Engineer: A phenylalanine on one of the target's helices sits in the middle of this site. The target is a GIY-YIG nuclease family protein from a Calditrichota bacterium, possibly just one domain, and the binder is a nanobody, numbered sequentially.

The target sequence: MDYVVYILRSLRTGRYYCGHTQDLFRRFLEHGRGKSRSTRSGVPWALVWWEYHRSRSEAVRREQEIKSRGIARFLQEQGMEQ

The starting nanobody: QVQLVESGGGLVQAGGSLRLSCAASGFTSGIFIMYWYRQAPGKEREWVAAIDVLTGKTEYADSVKGRFTISRDNAKNTVYLQMNSLKPEDTAVYYCYVVSRNVYWGQGTQVTVSA

A model of the two together, with the target as the first chain:
Amino acid sequence: MDYVVYILRSLRTGRYYCGHTQDLFRRFLEHGRGKSRSTRSGVPWALVWWEYHRSRSEAVRREQEIKSRGIARFLQEQGMEQ
Amino acid sequence: QVQLVESGGGLVQAGGSLRLSCAASGFTSGIFIMYWYRQAPGKEREWVAAIDVLTGKTEYADSVKGRFTISRDNAKNTVYLQMNSLKPEDTAVYYCYVVSRNVYWGQGTQVTVSA
């Protein structure tokens, strides 16, 4: 079962959010519905990055790496123009 | 170059039907999710329906469940939103969003439902 590290950008505030999940489709829609306290204030959200990992520990480590680097900086390094 | 073309909007009486189309072209990466938002005058954009292009899994906002159906034409990279039993509160600009390596969206198509 694969894990996904993903990044959202708020269409309301321009803020980024990074998390991980085993079901990106369901989780993305939960954020859009305001079901998560951490992202409710930034609804609506756009999904701007995702990457697959084979274990939860890899996904958690990767999420922390992205957050520590700075999400916007990370996206810029990946060639993202948004 | 990436292009999204929404079409199918228009004026319709309450209880009527419309079919929106979102044609995606120019993608060099696979498309993962296609979804619709709508925005009524003076309101924030709200989520409507989504389809996982790889699996065919669909989800709907509670306000449209049972009335709207999202579907996909695999051959054309086109997603449809069939809107039945339309109500005046469905009046909005409908935007198609595409998730690939990035997120892309179109200019929107107007849907107006008269009482």

Analyst: That is the target's F25, surrounded by the binder's I33, A50, D52, K57 and E59. Beside it, the binder's CDR3 lies against a target strand bearing L47, V48 and W50. All structures and outcomes here come from computer predictions, not measurements. Each candidate is compared with the template, the leading design at that point.

Engineer: What's the binding verdict on I to K at position 31, in CDR1?

Analyst: Unfavorable: predicted binding is weaker, so the template stays. I31 has no stable contact to lose, and the lysine variant cannot be placed reliably, which leaves the drop unexplained.

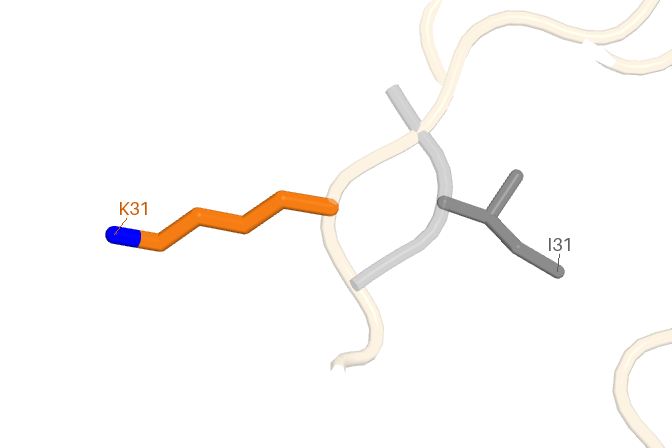
I to K at position 31, overlaid on the template's pose with no target residue near enough to draw; close-ups show old side chains gray, new ones orange and target residues blue. Only one of the repeated predictions is pictured each time, with dashes for its possible hydrogen bonds; the text goes by what most predictions agree on, which may be fewer bonds.

Engineer: Is S to L at position 100, in CDR3, going to bind worse?

Analyst: No, it is predicted to bind about equally, and is not adopted. The serine only grazes the target's W50. The leucine variant's placement is uncertain, so there is no evidence that the extra bulk finds a partner.

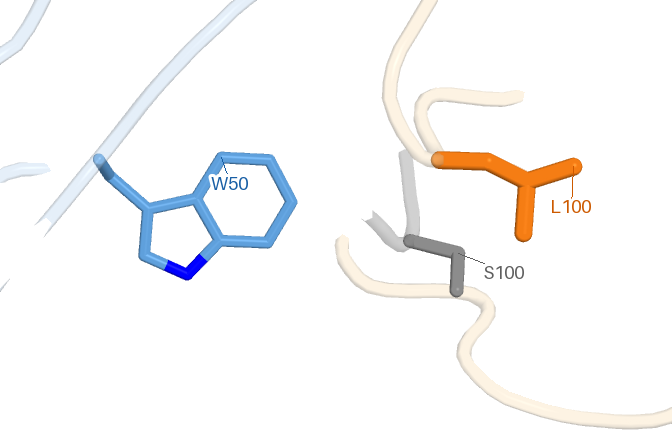
S to L at position 100, with the target's W50.

Engineer: How does F to T at position 32, in CDR1, alter recognition?

Analyst: Predicted recognition is essentially unchanged, and so is the template. The phenylalanine rests against the target's L24 and W50, while threonine merely brushes W50, and the binder's V103 loses the target's L47. The ring appears dispensable.

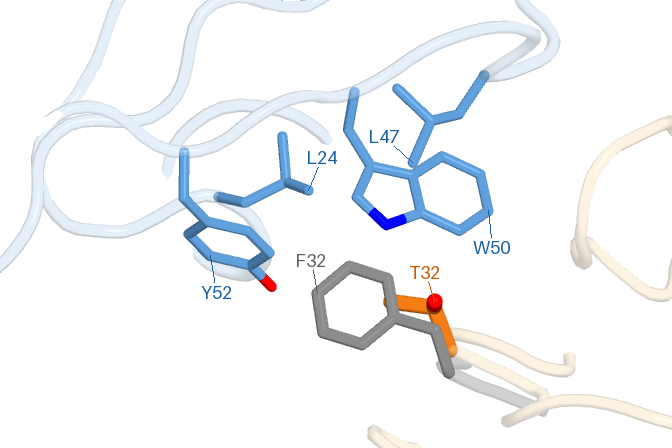
F to T at position 32, with the target's L24, L47, W50 and Y52.

Engineer: What's the verdict on I to K at position 31 together with V to T at position 103, in CDR3?

Analyst: Favorable: predicted binding is stronger, and this becomes the template. The binder shifts, and K31 now lies against the target's W50 and Y52, where aromatic rings suit lysine's long chain. V103 touched the target's A46, L47 and V48; T103 keeps only V48. The binder's I33, Y35 and Y37 gain the target's W50, L47 and L11 respectively, though some other contacts go. Lysine alone was unfavorable, so the threonine seems to matter, perhaps by permitting the shift.

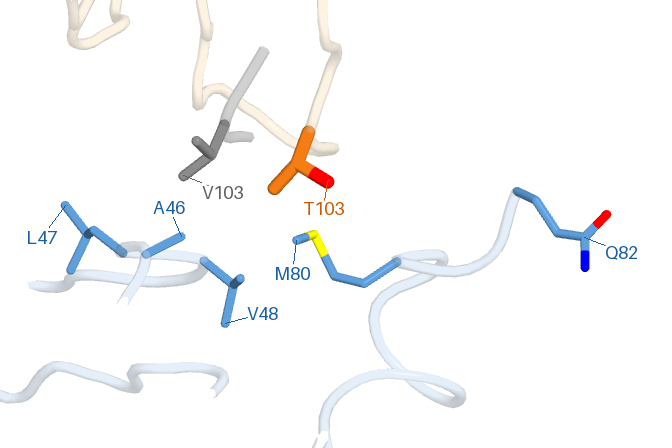
V to T at position 103, with the target's A46, L47, V48, M80 and Q82.

Engineer: Will I to Q at position 51, in CDR2, with N to E at position 102, in CDR3, bind worse?

Analyst: Yes, far worse in the prediction, so both are dropped. I51 hardly reaches the target's F25, but N102 touches its M80 and hydrogen-bonds to its G79 backbone. The variant has no dependable pose. Glutamate's side chain cannot donate a hydrogen bond and would sit near the target's E81, but either mutation could be responsible.

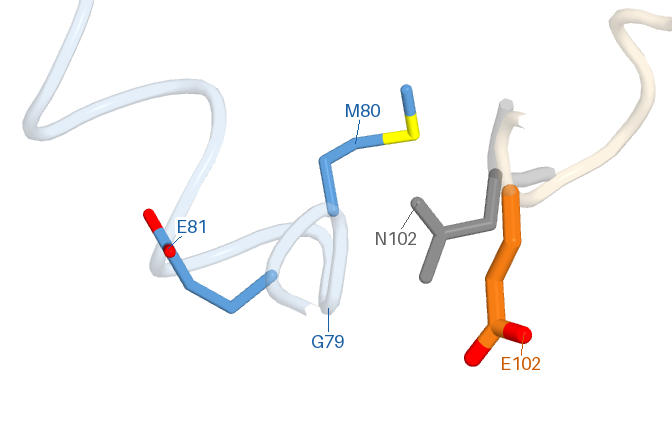
N to E at position 102, overlaid on the template's pose, with the target's G79, M80 and E81.

Engineer: How do Y to L at position 35, in CDR1, and Y to D at position 97, in CDR3, affect recognition?

Analyst: Predicted recognition worsens sharply, and neither is kept. Y35 meets the target's F28 and L47, while Y97 covers its A46 and L47 and hydrogen-bonds to the L47 backbone. No trustworthy pose emerges. A short, charged aspartate seems ill suited to that greasy patch, though the pair cannot be separated here.

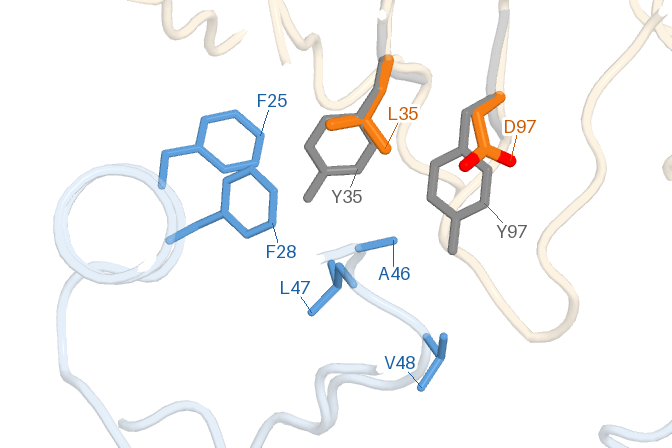
Y to D at position 97 and Y to L at position 35, overlaid on the template's pose, with the target's F25, F28, A46, L47 and V48.

Engineer: What's the verdict on F to Y at position 32 with Y to F at position 97?

Analyst: Strongly unfavorable: predicted binding is much weaker, and the template stands. F32 now only skims the target's W50, and would gain a hydroxyl. Y97 loses its own, plausibly the group that bonds to the target's L47 backbone. With the variant's pose unresolved, that explanation is tentative.

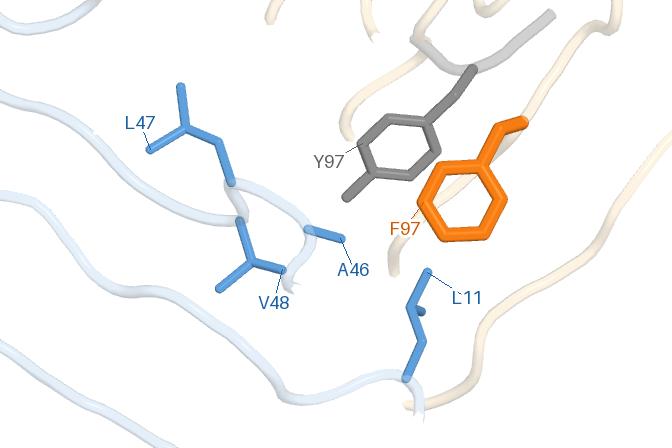
Y to F at position 97, with the target's L11, A46, L47 and V48.

Engineer: Does Y to A at position 35 with V to P at position 99, in CDR3, bind worse?

Analyst: Yes, predicted binding is worse, so neither carries forward. Alanine removes the ring touching the target's F28 and L47. Proline replaces a valine nestled against its L47, V48 and W50, and constrains the backbone. Either could hurt, and the variant's position is too uncertain to say which.

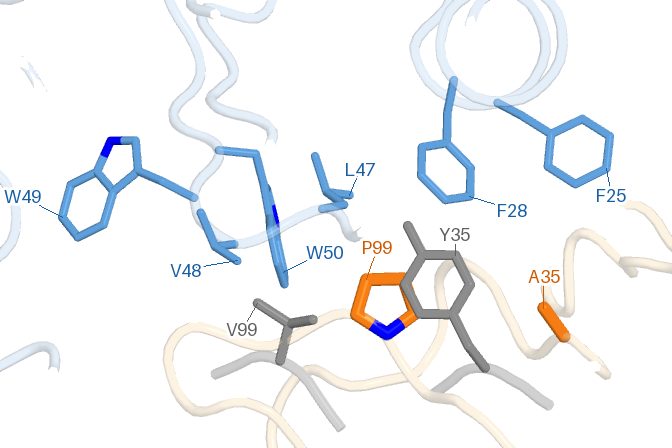
V to P at position 99 and Y to A at position 35, with the target's F25, F28, L47, V48, W49 and W50.

Engineer: What happens to recognition with K to R at position 31 and I to L at position 51?

Analyst: It is predicted to worsen greatly, and both are discarded. K31 lies on the target's W50 and Y52, and I51 is at the fringe of its F25. Both swaps preserve chemical character, yet no convincing pose results. Shape may matter, but the contacts give no answer.

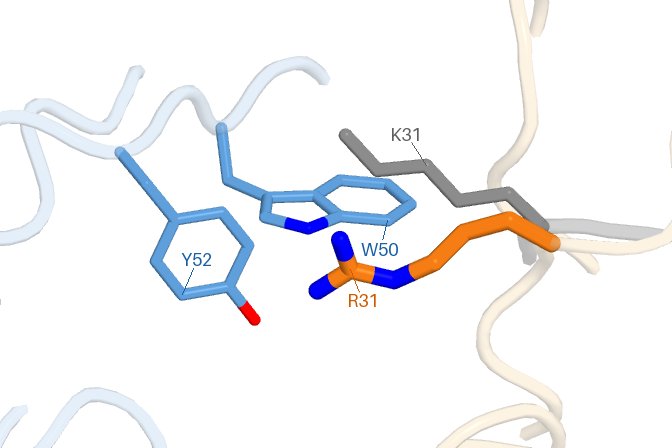
K to R at position 31, overlaid on the template's pose, with the target's W50 and Y52.

Engineer: And the verdict on S to G at position 100?

Analyst: Favorable: binding is predicted to strengthen, and G100 joins the template. Serine and glycine both just graze the target's W50, so contacts don't explain it. Glycine may let CDR3 bend more comfortably.

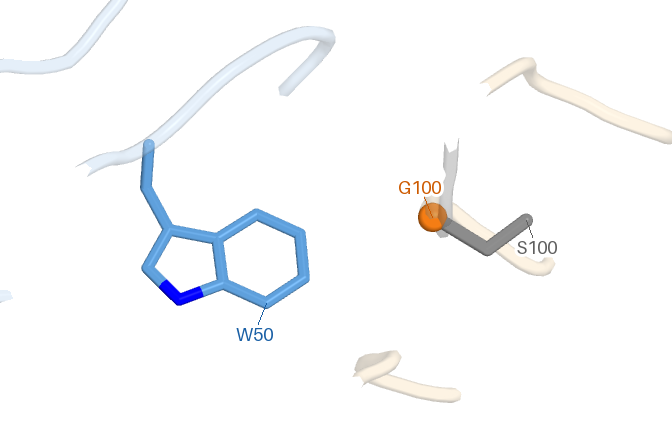
S to G at position 100, with the target's W50.

Engineer: Is I to L at position 33, in CDR1, with E to K at position 59, in CDR2, going to bind worse?

Analyst: Yes, the prediction is worse, and the template holds. L33 keeps the target's F25 and W50 and adds its L24 and L47. K59 stays on F25 and gains a salt bridge to the target's D23. But the binder shifts: its Y35 trades the target's L47 for helix contacts, and its Y37 loses the target's L11 and a hydrogen bond to the W45 backbone. Those losses may outweigh the gains.

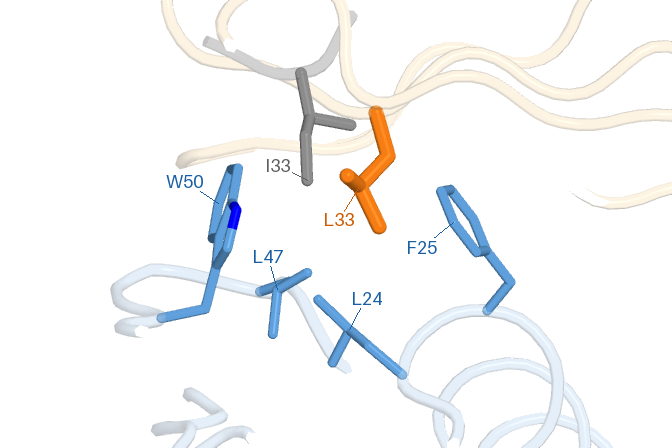
I to L at position 33, with the target's L24, F25, L47 and W50.

Engineer: How do K to L at position 31 and F to Y at position 32 alter recognition?

Analyst: Predicted recognition deteriorates badly, so neither is retained. K31 rests on the target's W50, which F32 scarcely reaches, and the variant cannot be positioned with confidence. Tyrosine at 32 has now appeared in two poor candidates, but never alone, so losing the lysine could equally be the cause.

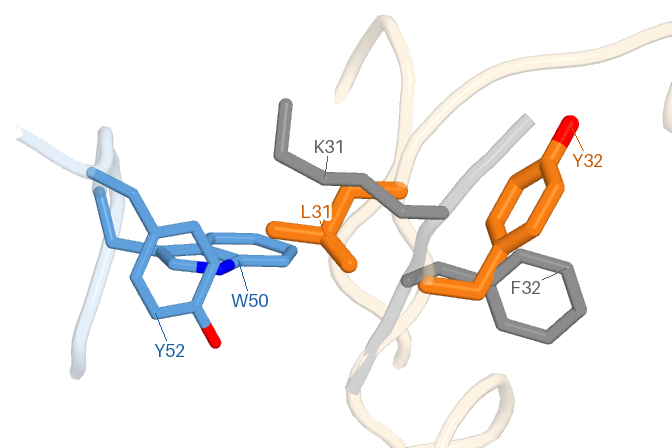
K to L at position 31 and F to Y at position 32, overlaid on the template's pose, with the target's W50 and Y52.

Engineer: What's the verdict on T to Y at position 58, in CDR2, with G to D at position 100?

Analyst: Very unfavorable: expected binding is much weaker, and both are left behind. Y58 only brushes the target's F25, as threonine did, and D100 loses the light touch on its W50. The binder's N102 gains the target's E81 but loses its bond to G79. The binder's V99 leaves the target's L47, and its K57 loses a salt bridge to the target's D23. The damage seems to spread beyond the mutated positions.

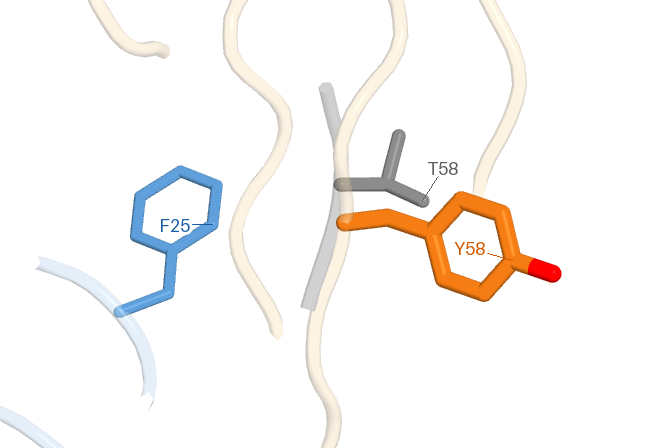
T to Y at position 58, with the target's F25.

Engineer: Will F to R at position 32 with Y to L at position 35 bind worse?

Analyst: No, it is predicted to bind better, and becomes the template. R32 skims the target's W50 as phenylalanine did. L35 keeps the target's F28 but gives up its L47, which the binder's I33 picks up, and K31 gains a hydrogen bond to the W50 backbone. CDR1 may be settling closer, though neither mutation can claim the credit alone. Since leucine is acceptable here, aspartate at 97 looks the likelier culprit in their earlier pairing.

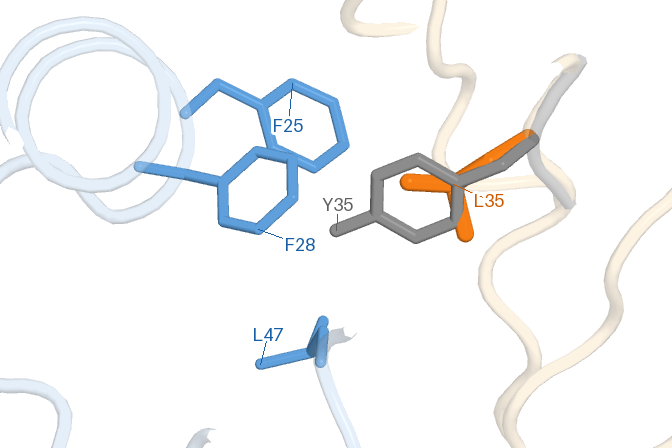
Y to L at position 35, with the target's F25, F28 and L47.

Engineer: How does E to H at position 59 change recognition?

Analyst: Predicted recognition becomes far worse, so glutamate stays. It lies across the target's F25 and L29, whereas histidine keeps only F25. The binder's I33, L35 and D52 also lose the target's L47, F28 and F25 respectively. The stiffer ring may unseat the binder from the helix.

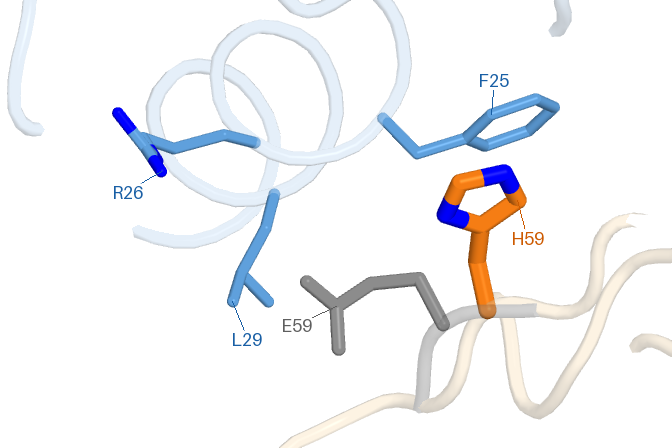
E to H at position 59, with the target's F25, R26 and L29.

Engineer: What's the verdict on I to M at position 33 with N to S at position 102?

Analyst: Markedly unfavorable: modelled binding is much weaker, and the template is unchanged. Methionine retains isoleucine's contacts with the target's F25, L47 and W50. N102 sits against the target's M80 and bonds to its E81 backbone, but the shorter serine hardly reaches either. That points toward position 102 without isolating it.

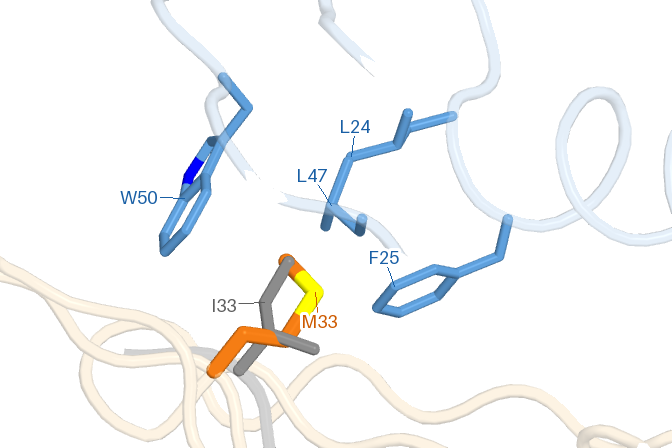
I to M at position 33, with the target's L24, F25, L47 and W50.

Engineer: Is D to N at position 52, in CDR2, going to bind worse?

Analyst: Yes, far worse by prediction, so aspartate stays. It lies against the target's F25, and the asparagine variant finds no reliable pose. The two are similar in size, so charge or hydrogen bonding may matter, but this contact doesn't explain it.

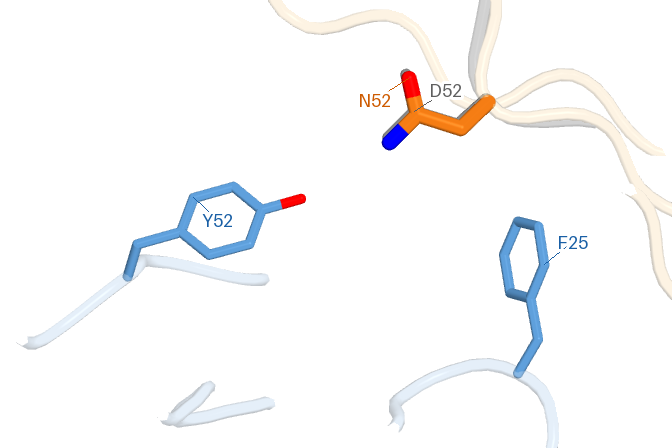
D to N at position 52, overlaid on the template's pose, with the target's F25 and Y52.

Engineer: Which design comes out best overall?

Analyst: The one carrying K31, R32, L35, G100 and T103. It has a confidently modelled interface and is predicted to bind far better than the start.

Its sequence: QVQLVESGGGLVQAGGSLRLSCAASGFTSGKRIMLWYRQAPGKEREWVAAIDVLTGKTEYADSVKGRFTISRDNAKNTVYLQMNSLKPEDTAVYYCYVVGRNTYWGQGTQVTVSA

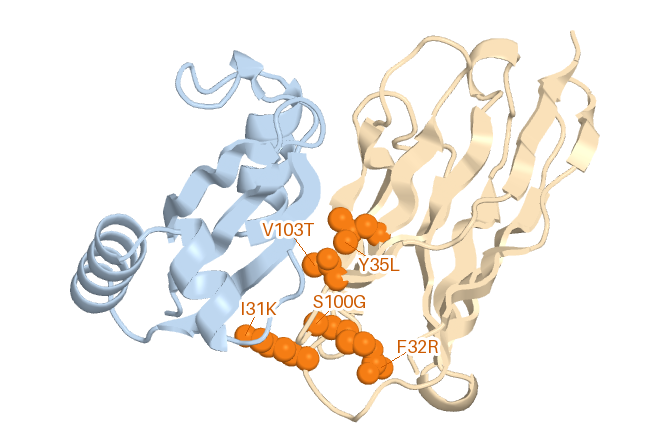
The whole final complex, with the target pale blue, the binder pale orange and side chains that differ from the start as orange spheres.

Engineer: So what does this target want from a binder?

Analyst: The predictions favor covering its helix and neighboring strand together. On the helix, the binder's D52 and E59 flank the target's F25, while hydrophobic L35 and W47 meet its F28. The binder's nonpolar I33 spans helix and strand. Along the strand, they favor tyrosine at 97 for packing and backbone bonding, compact valine at 99, and lysine at 31 paired with threonine at 103. Glycine suits 100, asparagine at 102 reaches the target's tail, and arginine at 32 is favored alongside L35. Around the rim, the binder's E44, K57 and D62 form salt bridges with the target's R12, D23 and R33.

The clearest things to avoid are histidine at 59 and asparagine at 52. Replacing Y97 or N102, or putting tyrosine at 32, also fares badly, though only ever in pairs. The predictions also caution against gaining local contacts at the cost of the hold on the strand.